# Shaping a nanobody against Streptomyces protein-disulfide isomerase

Target, protein-disulfide isomerase from Streptomyces: MSDSTAAQTEGRPVLDIWYELQCPDCRTALDDVHTLRARYGDRLELRLRHFPLAKHKHAFAAAQAAEEAAAQGQGWSYVEAVLDRVGELERGGEALLVEIARGLGLDADEFETALIDGRHILIVDADQAEGKAIGVTGTPTYVIDGERLDGGRSQDGLRERIEAVVDRLLG

Starting nanobody, numbered sequentially along the chain: QLQLVESGGGLVQAGGSLRLSCTASGSYDAIGWFRQGPGKEREFVAYITGYRGSTYYADSVKGRFTISRDNAKNTLYLQMNSLKSEDTAVYYCAADTGLRYWYFDVWGKGTRVTVSS

Structure prediction before any mutation:
């Protein structure tokens, strides 16, 4: 089986970011994505990968919600809006997810339907399965050039560690 | 389908100012400016996020360029001050409309800026 991904990523590193929306540390991860985008532009490819943690009651539904928001053209905006209210998600559940979509002007009726009919389950499951297969156990987890990076107890310095790897790969 | 139309490019003397505009026909997650100078690779200039309106700049333009937008007109601006000859480039408006990838997937046709000595 040919690996078309290898040809596409030749000479440009790919940073995978395993995340979920009921994790407060993941808010810092998305702020760091914007800083990395500004610094590296097209020289670094960034990919968001779903990894809903089993301990977070609403993380799987929130991942599906993010996919529906993306289908409606505001995936990043939705992810940021949910993480801004991450402390409310345990209590607010799916009602909060729909409220946020409505506040962004998304089609709330279609959004509610998407949370029920399972249309996004397979993409979330596939990401989670891949993350488990490569050893992801928590969020946020960054993977670049086969190296896993996470913040442990603190997000301070994690972006700088990522930048050090990227700079080494770009030479 | 989202379309981006730039305007405002032209010839300007070093030290001068110029404002670029980009009108978008729809929504996006982020929108910004890239540029490509003669014989150079395309490089990032600045972008603004759709939800928070947070702004990000390349180091080479910080303090000289300001990105802003008018949501009522769905129009993005790049105010370029203290222009230098190395700012000579075709400037492209670009938008990111997806979740999963860092990818400015919609591009305008560009507007040329020439900074003369």
């Amino acid at each position: 089986m040919s690996d078309s991904t290898a040809a596409q990523t030749e000479g440009r590193p790919v940073l995978d970011i395993w995340y979920e929306l009921q994790c407060p540390d993941c808010r810092t991860a998305l702020d760091d994505v914007h800083t990395l985008r500004a610094r590296y532009g097209d020289r670094l490819e960034l990919r968001l990968r779903h990894f809903p943690l089993a301990k977070h009651k609403h993380a799987f539904a929130a991942a599906q919600a993010a996919e529906e928001a993306a289908a409606q053209g505001q995936g990043w905006s939705y992810v940021e809006a949910v993480l801004d209210r991450v402390g409310e998600l345990e209590r607010g559940g799916e009602a909060l997810l729909v409220e946020i979509a409505r506040g962004l002007g998304l089609d709330a009726d279609e959004f509610e339907t998407a949370l029920i009919d399972g249309r996004h389950i397979l993409i979330v499951d596939a990401d989670q399965a891949e993350g488990k297969a490569i050893g992801v156990t928590g969020t946020p987890t960054y993977v670049i050039d086969g190296e896993r990076l996470d913040g442990g107890r603190s997000q301070d310095g994690l972006r700088e560690r990522i930048e050090a790897v990227v700079d080494r790969l770009l030479g | 389908q989202l379309q981006l139309v730039e305007s405002g490019g032209g010839l300007v003397q070093a030290g001068g100012s110029l404002r670029l505009s980009c009108t978008a026909s729809g929504s996006y997650d982020a929108i910004g400016w890239f540029r490509q100078g003669p014989g150079k690779e395309r490089e990032f200039v600045a972008y603004i996020t759709g939800y928070r309106g947070s702004t990000y700049y390349a180091d080479s333009v910080k303090g000289r360029f300001t990105i802003s937008r008018d949501n009522a007109k769905n129009t993005l601006y790049l105010q370029m001050n203290s222009l230098k000859s190395e700012d000579t480039a075709v400037y492209y408006c670009a938008a990111d409309t997806g979740l999963r990838y860092w990818y400015f997937d919609v591009w305008g046709k560009g507007t040329r800026v020439t900074v003369s000595s």

Nothing here is measured: all structures and outcomes are computed predictions.

## CDR2 and CDR3

Problem: Imagine a candidate that differs from the starting binder only by Arg52→Gly. How does its affinity compare?

Solution: Predicted affinity is comparable, so the start remains the parent, our running best. Binder Arg52 forms salt bridges with target Asp31 and Asp84 but sits near positive Arg27. Glycine makes no steady contact, while binder Tyr51 picks up Asp84, perhaps compensating.

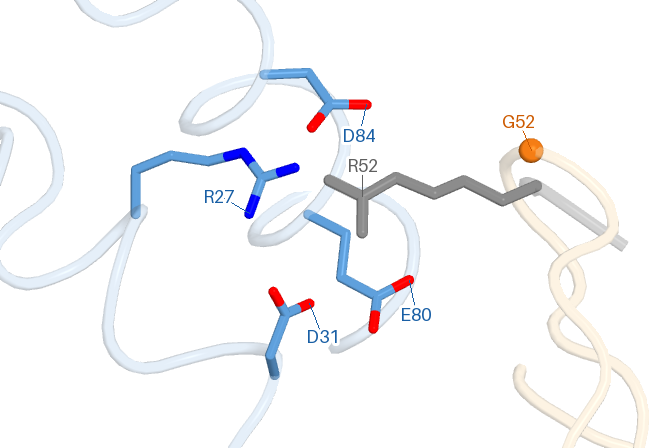
Arg52→Gly, old side chain gray and new orange, with target Arg27, Asp31 and Asp84 in blue. Here and below, any dashes link polar atoms that lie close in one sampled model; the description keeps to bonds found in a majority of the models.

Problem: Is Trp102→Gly + Tyr103→Arg, in CDR3, worth making?

Solution: Probably: a binding gain is predicted, and this becomes the parent. Gly102 gives up tryptophan's packing against target Arg37 and Leu46 but keeps the backbone hydrogen bond to Leu46. Arg103 forms a salt bridge with target Glu45, where tyrosine had no lasting partner. Neither swap can be credited alone.

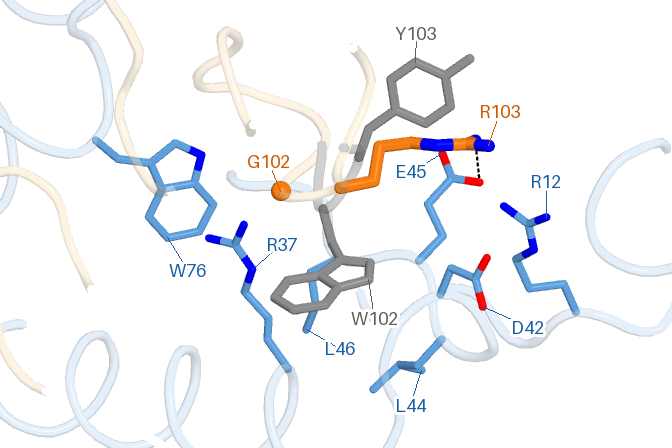
Trp102→Gly + Tyr103→Arg, with target Arg37, Glu45 and Leu46.

## CDR1

Problem: Does Asp29→Leu improve binding?

Solution: No, predicted binding is far worse, and the candidate cannot be reliably placed. Asp29, which stays, hydrogen-bonds to the target backbone at Gly75, Trp76 and Ser77, and to Ser77's side chain. A carboxylate suits the exposed amides where a helix begins; leucine's side chain cannot accept such bonds.

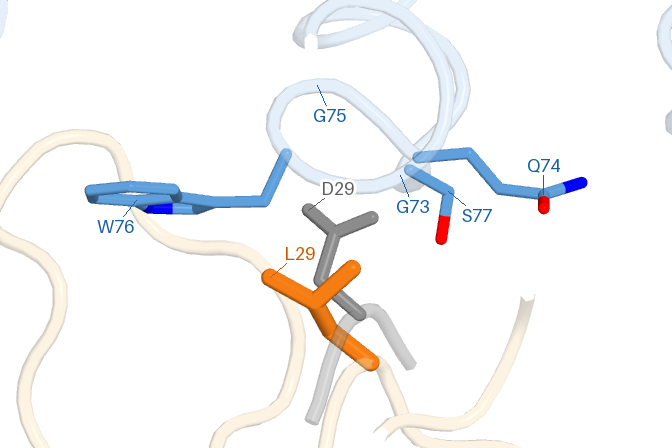
Asp29→Leu, with target Gly75, Trp76 and Ser77.

## The middle of CDR3

Problem: Does Arg100→Leu tend to improve binding or spoil it?

Solution: Neither, by prediction, so the parent stands. Arg100 pairs with target Glu67 and Asp127 but lies near positive Arg49. Leucine instead nestles against target Leu48, Ala66, Ala70 and Gly75 and bonds to Leu48's backbone, while binder Leu99 loses its Leu48 packing. The trade appears even.

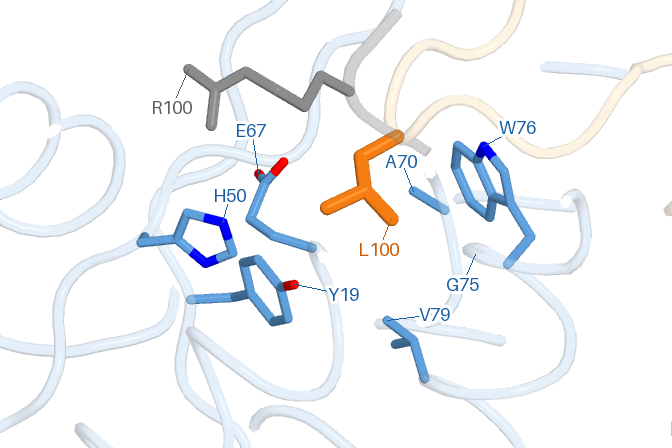
Arg100→Leu, with target Glu67, Ala70 and Gly75.

Problem: Does the Arg103→His candidate still hold the target as well?

Solution: Yes, just as well in the prediction, and the parent is kept. The salt bridge to target Glu45 becomes simple packing, suggesting the charge pair is dispensable.

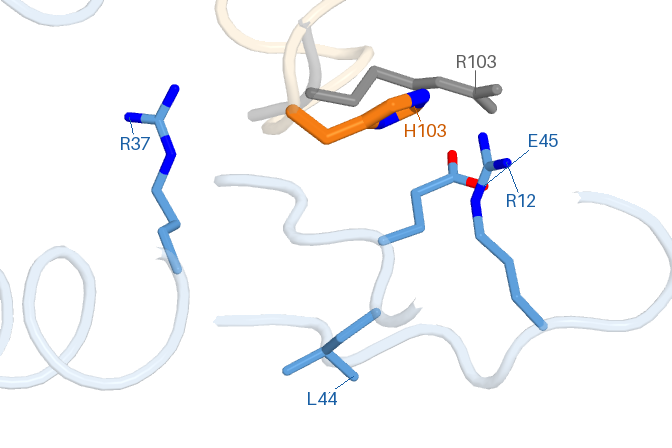
Arg103→His, with target Arg12 and Glu45.

Problem: Suppose the only swap is Arg100→Thr. Where does affinity go?

Solution: Predicted affinity rises, giving a new parent. Threonine abandons the salt bridges, escapes target Arg49 and rests against Glu45 and Arg47. The binder shifts: its Ser27 reaches target Gly73 and Gln74, and its Tyr51 hydrogen-bonds to Asp84, while some framework contacts go. Leucine also removed the charge, so the repositioning may be what helps.

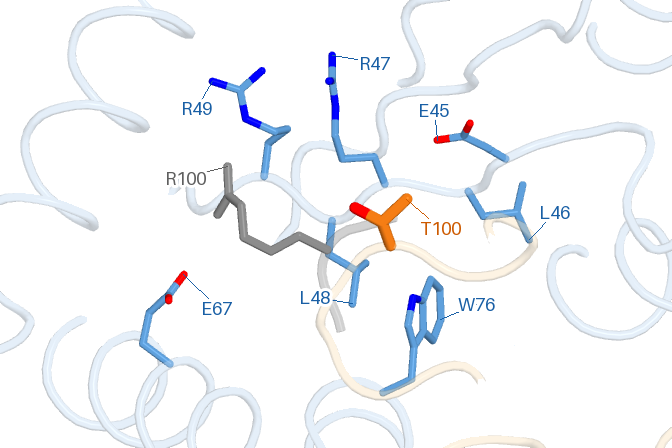
Arg100→Thr, with target Glu45, Arg47, Arg49 and Glu67.

Problem: What about Tyr101→Arg: is it worthwhile?

Solution: Probably not; binding is predicted to fall steeply, and Tyr101 stays. Tyrosine lies against target Arg37 and Trp76 and shares a backbone hydrogen bond with Leu46. With arginine no trustworthy pose emerges, so repulsion from the target's nearby arginines is only a guess.

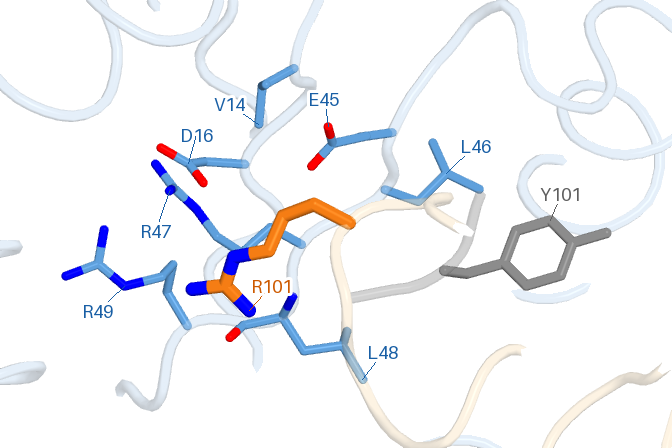
Tyr101→Arg laid onto the parent's pose, with target Leu46, Arg47 and Arg49.

Problem: Does Thr100→Arg + Arg103→Tyr strengthen binding?

Solution: No, modelled binding is much weaker, and the parent stands. Arg100 recovers its salt bridges and its uneasy neighbor, target Arg49; Tyr103 still touches target Glu45. The pose moves, losing the binder's Ser27 contact with Gly73 and Tyr51 bond to Asp84. Restoring Arg100 plausibly explains part of the drop.

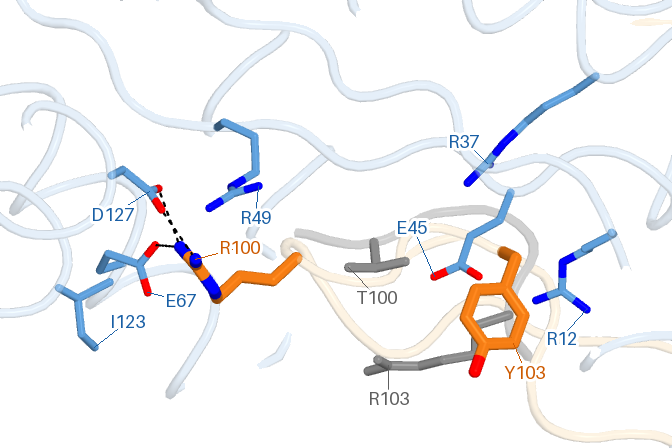
Thr100→Arg + Arg103→Tyr, with target Glu45, Arg49, Glu67 and Asp127.

Problem: Would Thr100→Asp + Arg103→His tend to help or harm?

Solution: It is predicted to harm binding badly, and neither swap is kept. Both positions lose their packing against target Glu45 and merely graze the surface, and the Tyr51 bond to target Asp84 goes again. Aspartate may be unwelcome near Glu45, but the effects are not separated.

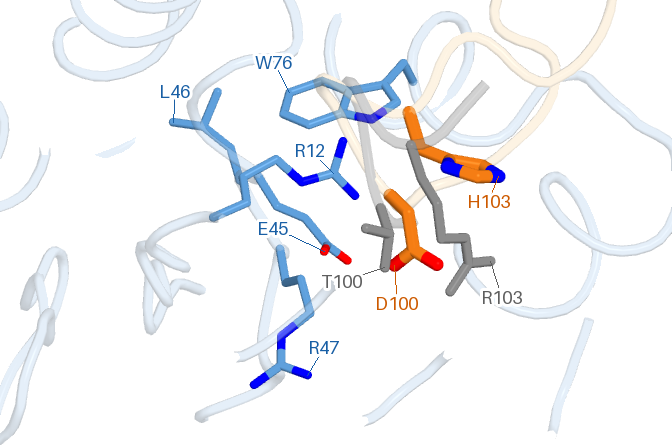
Thr100→Asp + Arg103→His, with target Arg12, Glu45 and Arg47.

## The edge of CDR2

Problem: Does the Tyr56→Phe candidate hold on as firmly as the parent?

Solution: Yes, the computed grip is about equal, so Tyr56 stays. Phenylalanine keeps the contact with target Ala38 and adds Arg37 in the same helix. The hydroxyl seems to matter little.

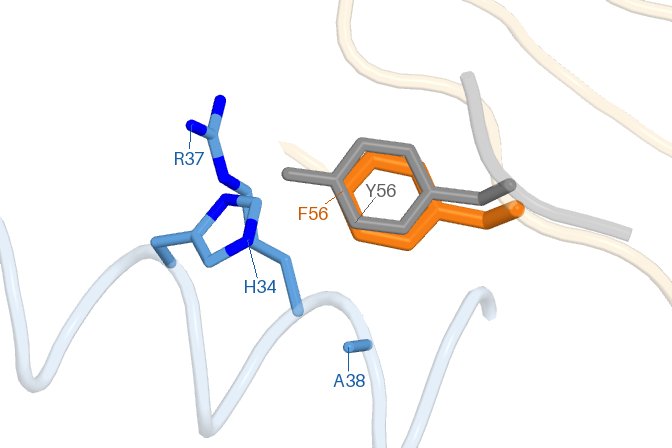
Tyr56→Phe, with target His34, Arg37 and Ala38.

## Along CDR3

Problem: Picture the parent with just Tyr101→Phe. How does affinity compare?

Solution: It is predicted to be lower, and the swap is dropped. The ring relocates to target Leu48, Ala70 and Gly75, keeping Trp76 but losing Arg37 and the Leu46 backbone bond. Binder Thr100 also leaves target Arg47. The new packing apparently cannot repay those losses.

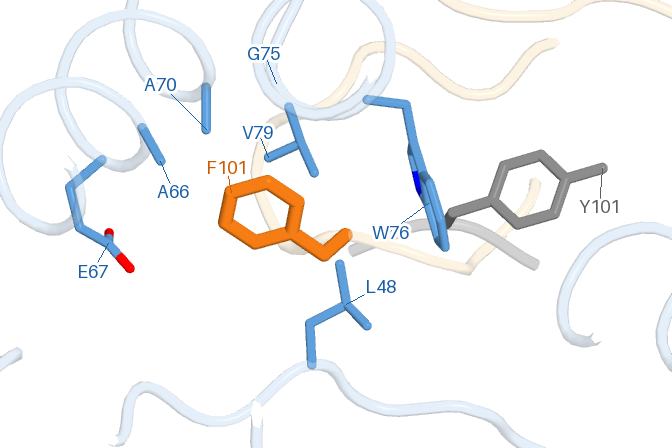
Tyr101→Phe, the parent laid onto the new pose, with target Leu48, Ala70 and Trp76.

Problem: Is Gly98→Gln worth a try?

Solution: Probably not; weaker binding is expected, so Gly98 stays. Its backbone hydrogen-bonds to that of target Trp76, which glutamine only brushes. Glycine may permit a loop shape that a larger residue disfavors.

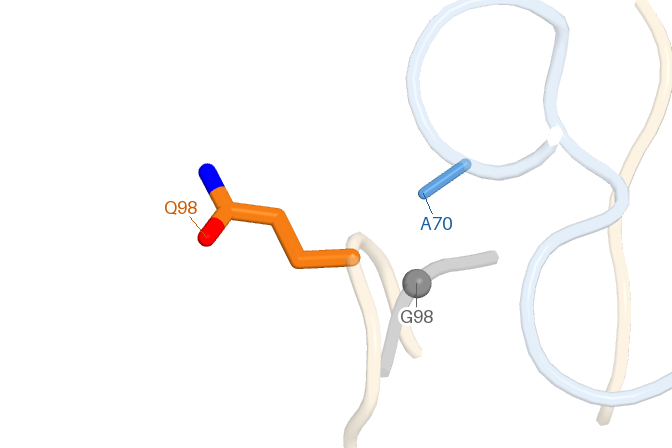
Gly98→Gln, with target Ala70.

Problem: Does Arg103→Phe make binding better?

Solution: No, it worsens predicted binding, and Arg103 stays. Both residues lean on target Glu45, so that contact does not explain it. The cause may be a shift in pose that restores framework contacts but pulls binder Ser27 off target Gly73 and Gln74.

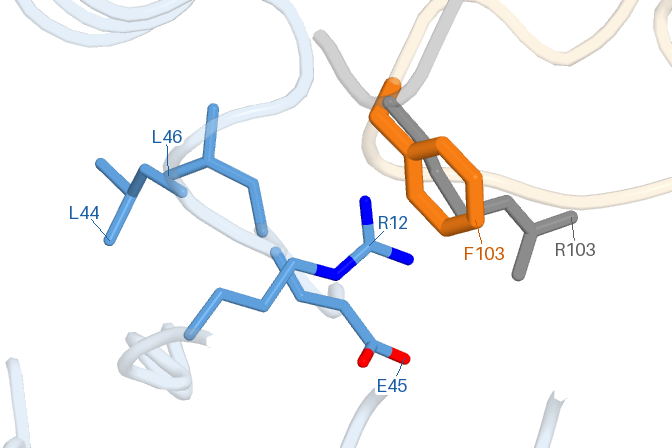
Arg103→Phe, the parent laid onto the new pose, with target Arg12 and Glu45.

Problem: Is Thr97→Asn likely to improve binding or spoil it?

Solution: The prediction suggests neither, and the parent stands. Asparagine firms up a faint contact with target Gly73, while binder Thr100 loses Arg47, perhaps cancelling any benefit.

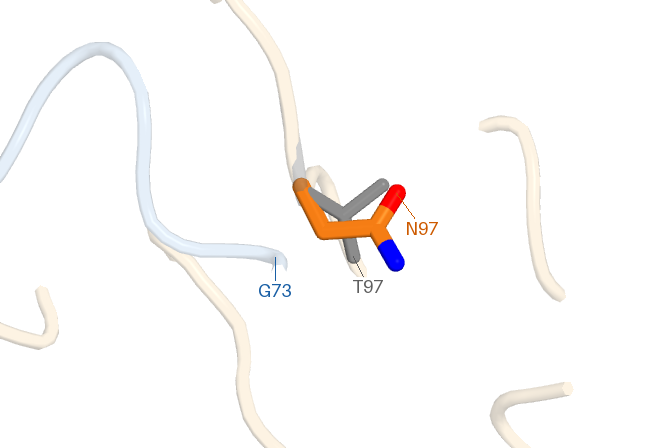
Thr97→Asn, with target Gly73.

Problem: With Tyr101→Ile, does the binder hold on as well as before?

Solution: Yes, and even better by prediction, so the swap is kept. Isoleucine preserves the contacts with target Arg37 and Trp76 and the Leu46 backbone bond, and adds packing against Leu46. Binder Arg52 also gains contact with target Glu80. A compact, branched hydrophobic side chain seems to fit better than either ring.

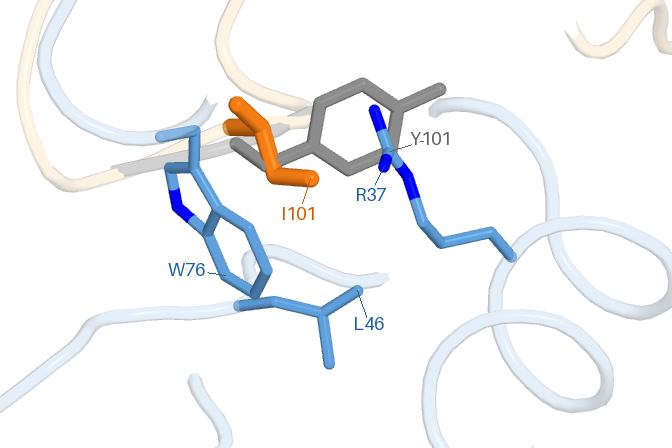
Tyr101→Ile, with target Arg37, Leu46 and Trp76.

## The whole interface

The best design carries Arg100→Thr + Tyr101→Ile + Trp102→Gly + Tyr103→Arg. It is predicted to bind far better than the start, with a confidently modelled interface.

Its sequence: QLQLVESGGGLVQAGGSLRLSCTASGSYDAIGWFRQGPGKEREFVAYITGYRGSTYYADSVKGRFTISRDNAKNTLYLQMNSLKSEDTAVYYCAADTGLTIGRFDVWGKGTRVTVSS

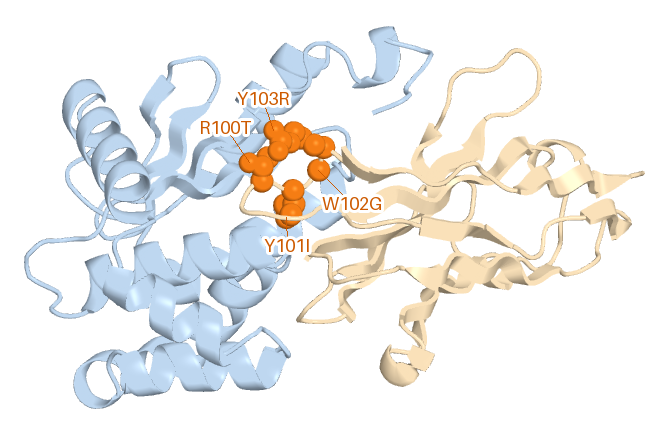
The final complex, target pale blue and binder pale orange, with side chains changed from the start as orange spheres.

What does this target want? The predictions favor hydrogen bonds to its backbone: binder Asp29 at Gly75 through Ser77, Gly98 at Trp76, Leu99 at Leu48 and Ile101 at Leu46. Binder Tyr51 and Arg52 cover the helix bearing Glu80 and Asp84, although Arg52 appears replaceable in the starting design.

In CDR3 they favor glycine at 98, small, uncharged threonine at 100, branched isoleucine at 101, and Gly102 together with Arg103. Binder positions 56 and 97 tolerate the modest swaps tried. The predictions argue against leucine at 29, glutamine at 98, arginine or phenylalanine at 101, phenylalanine at 103, and the paired swaps that put a charge at 100.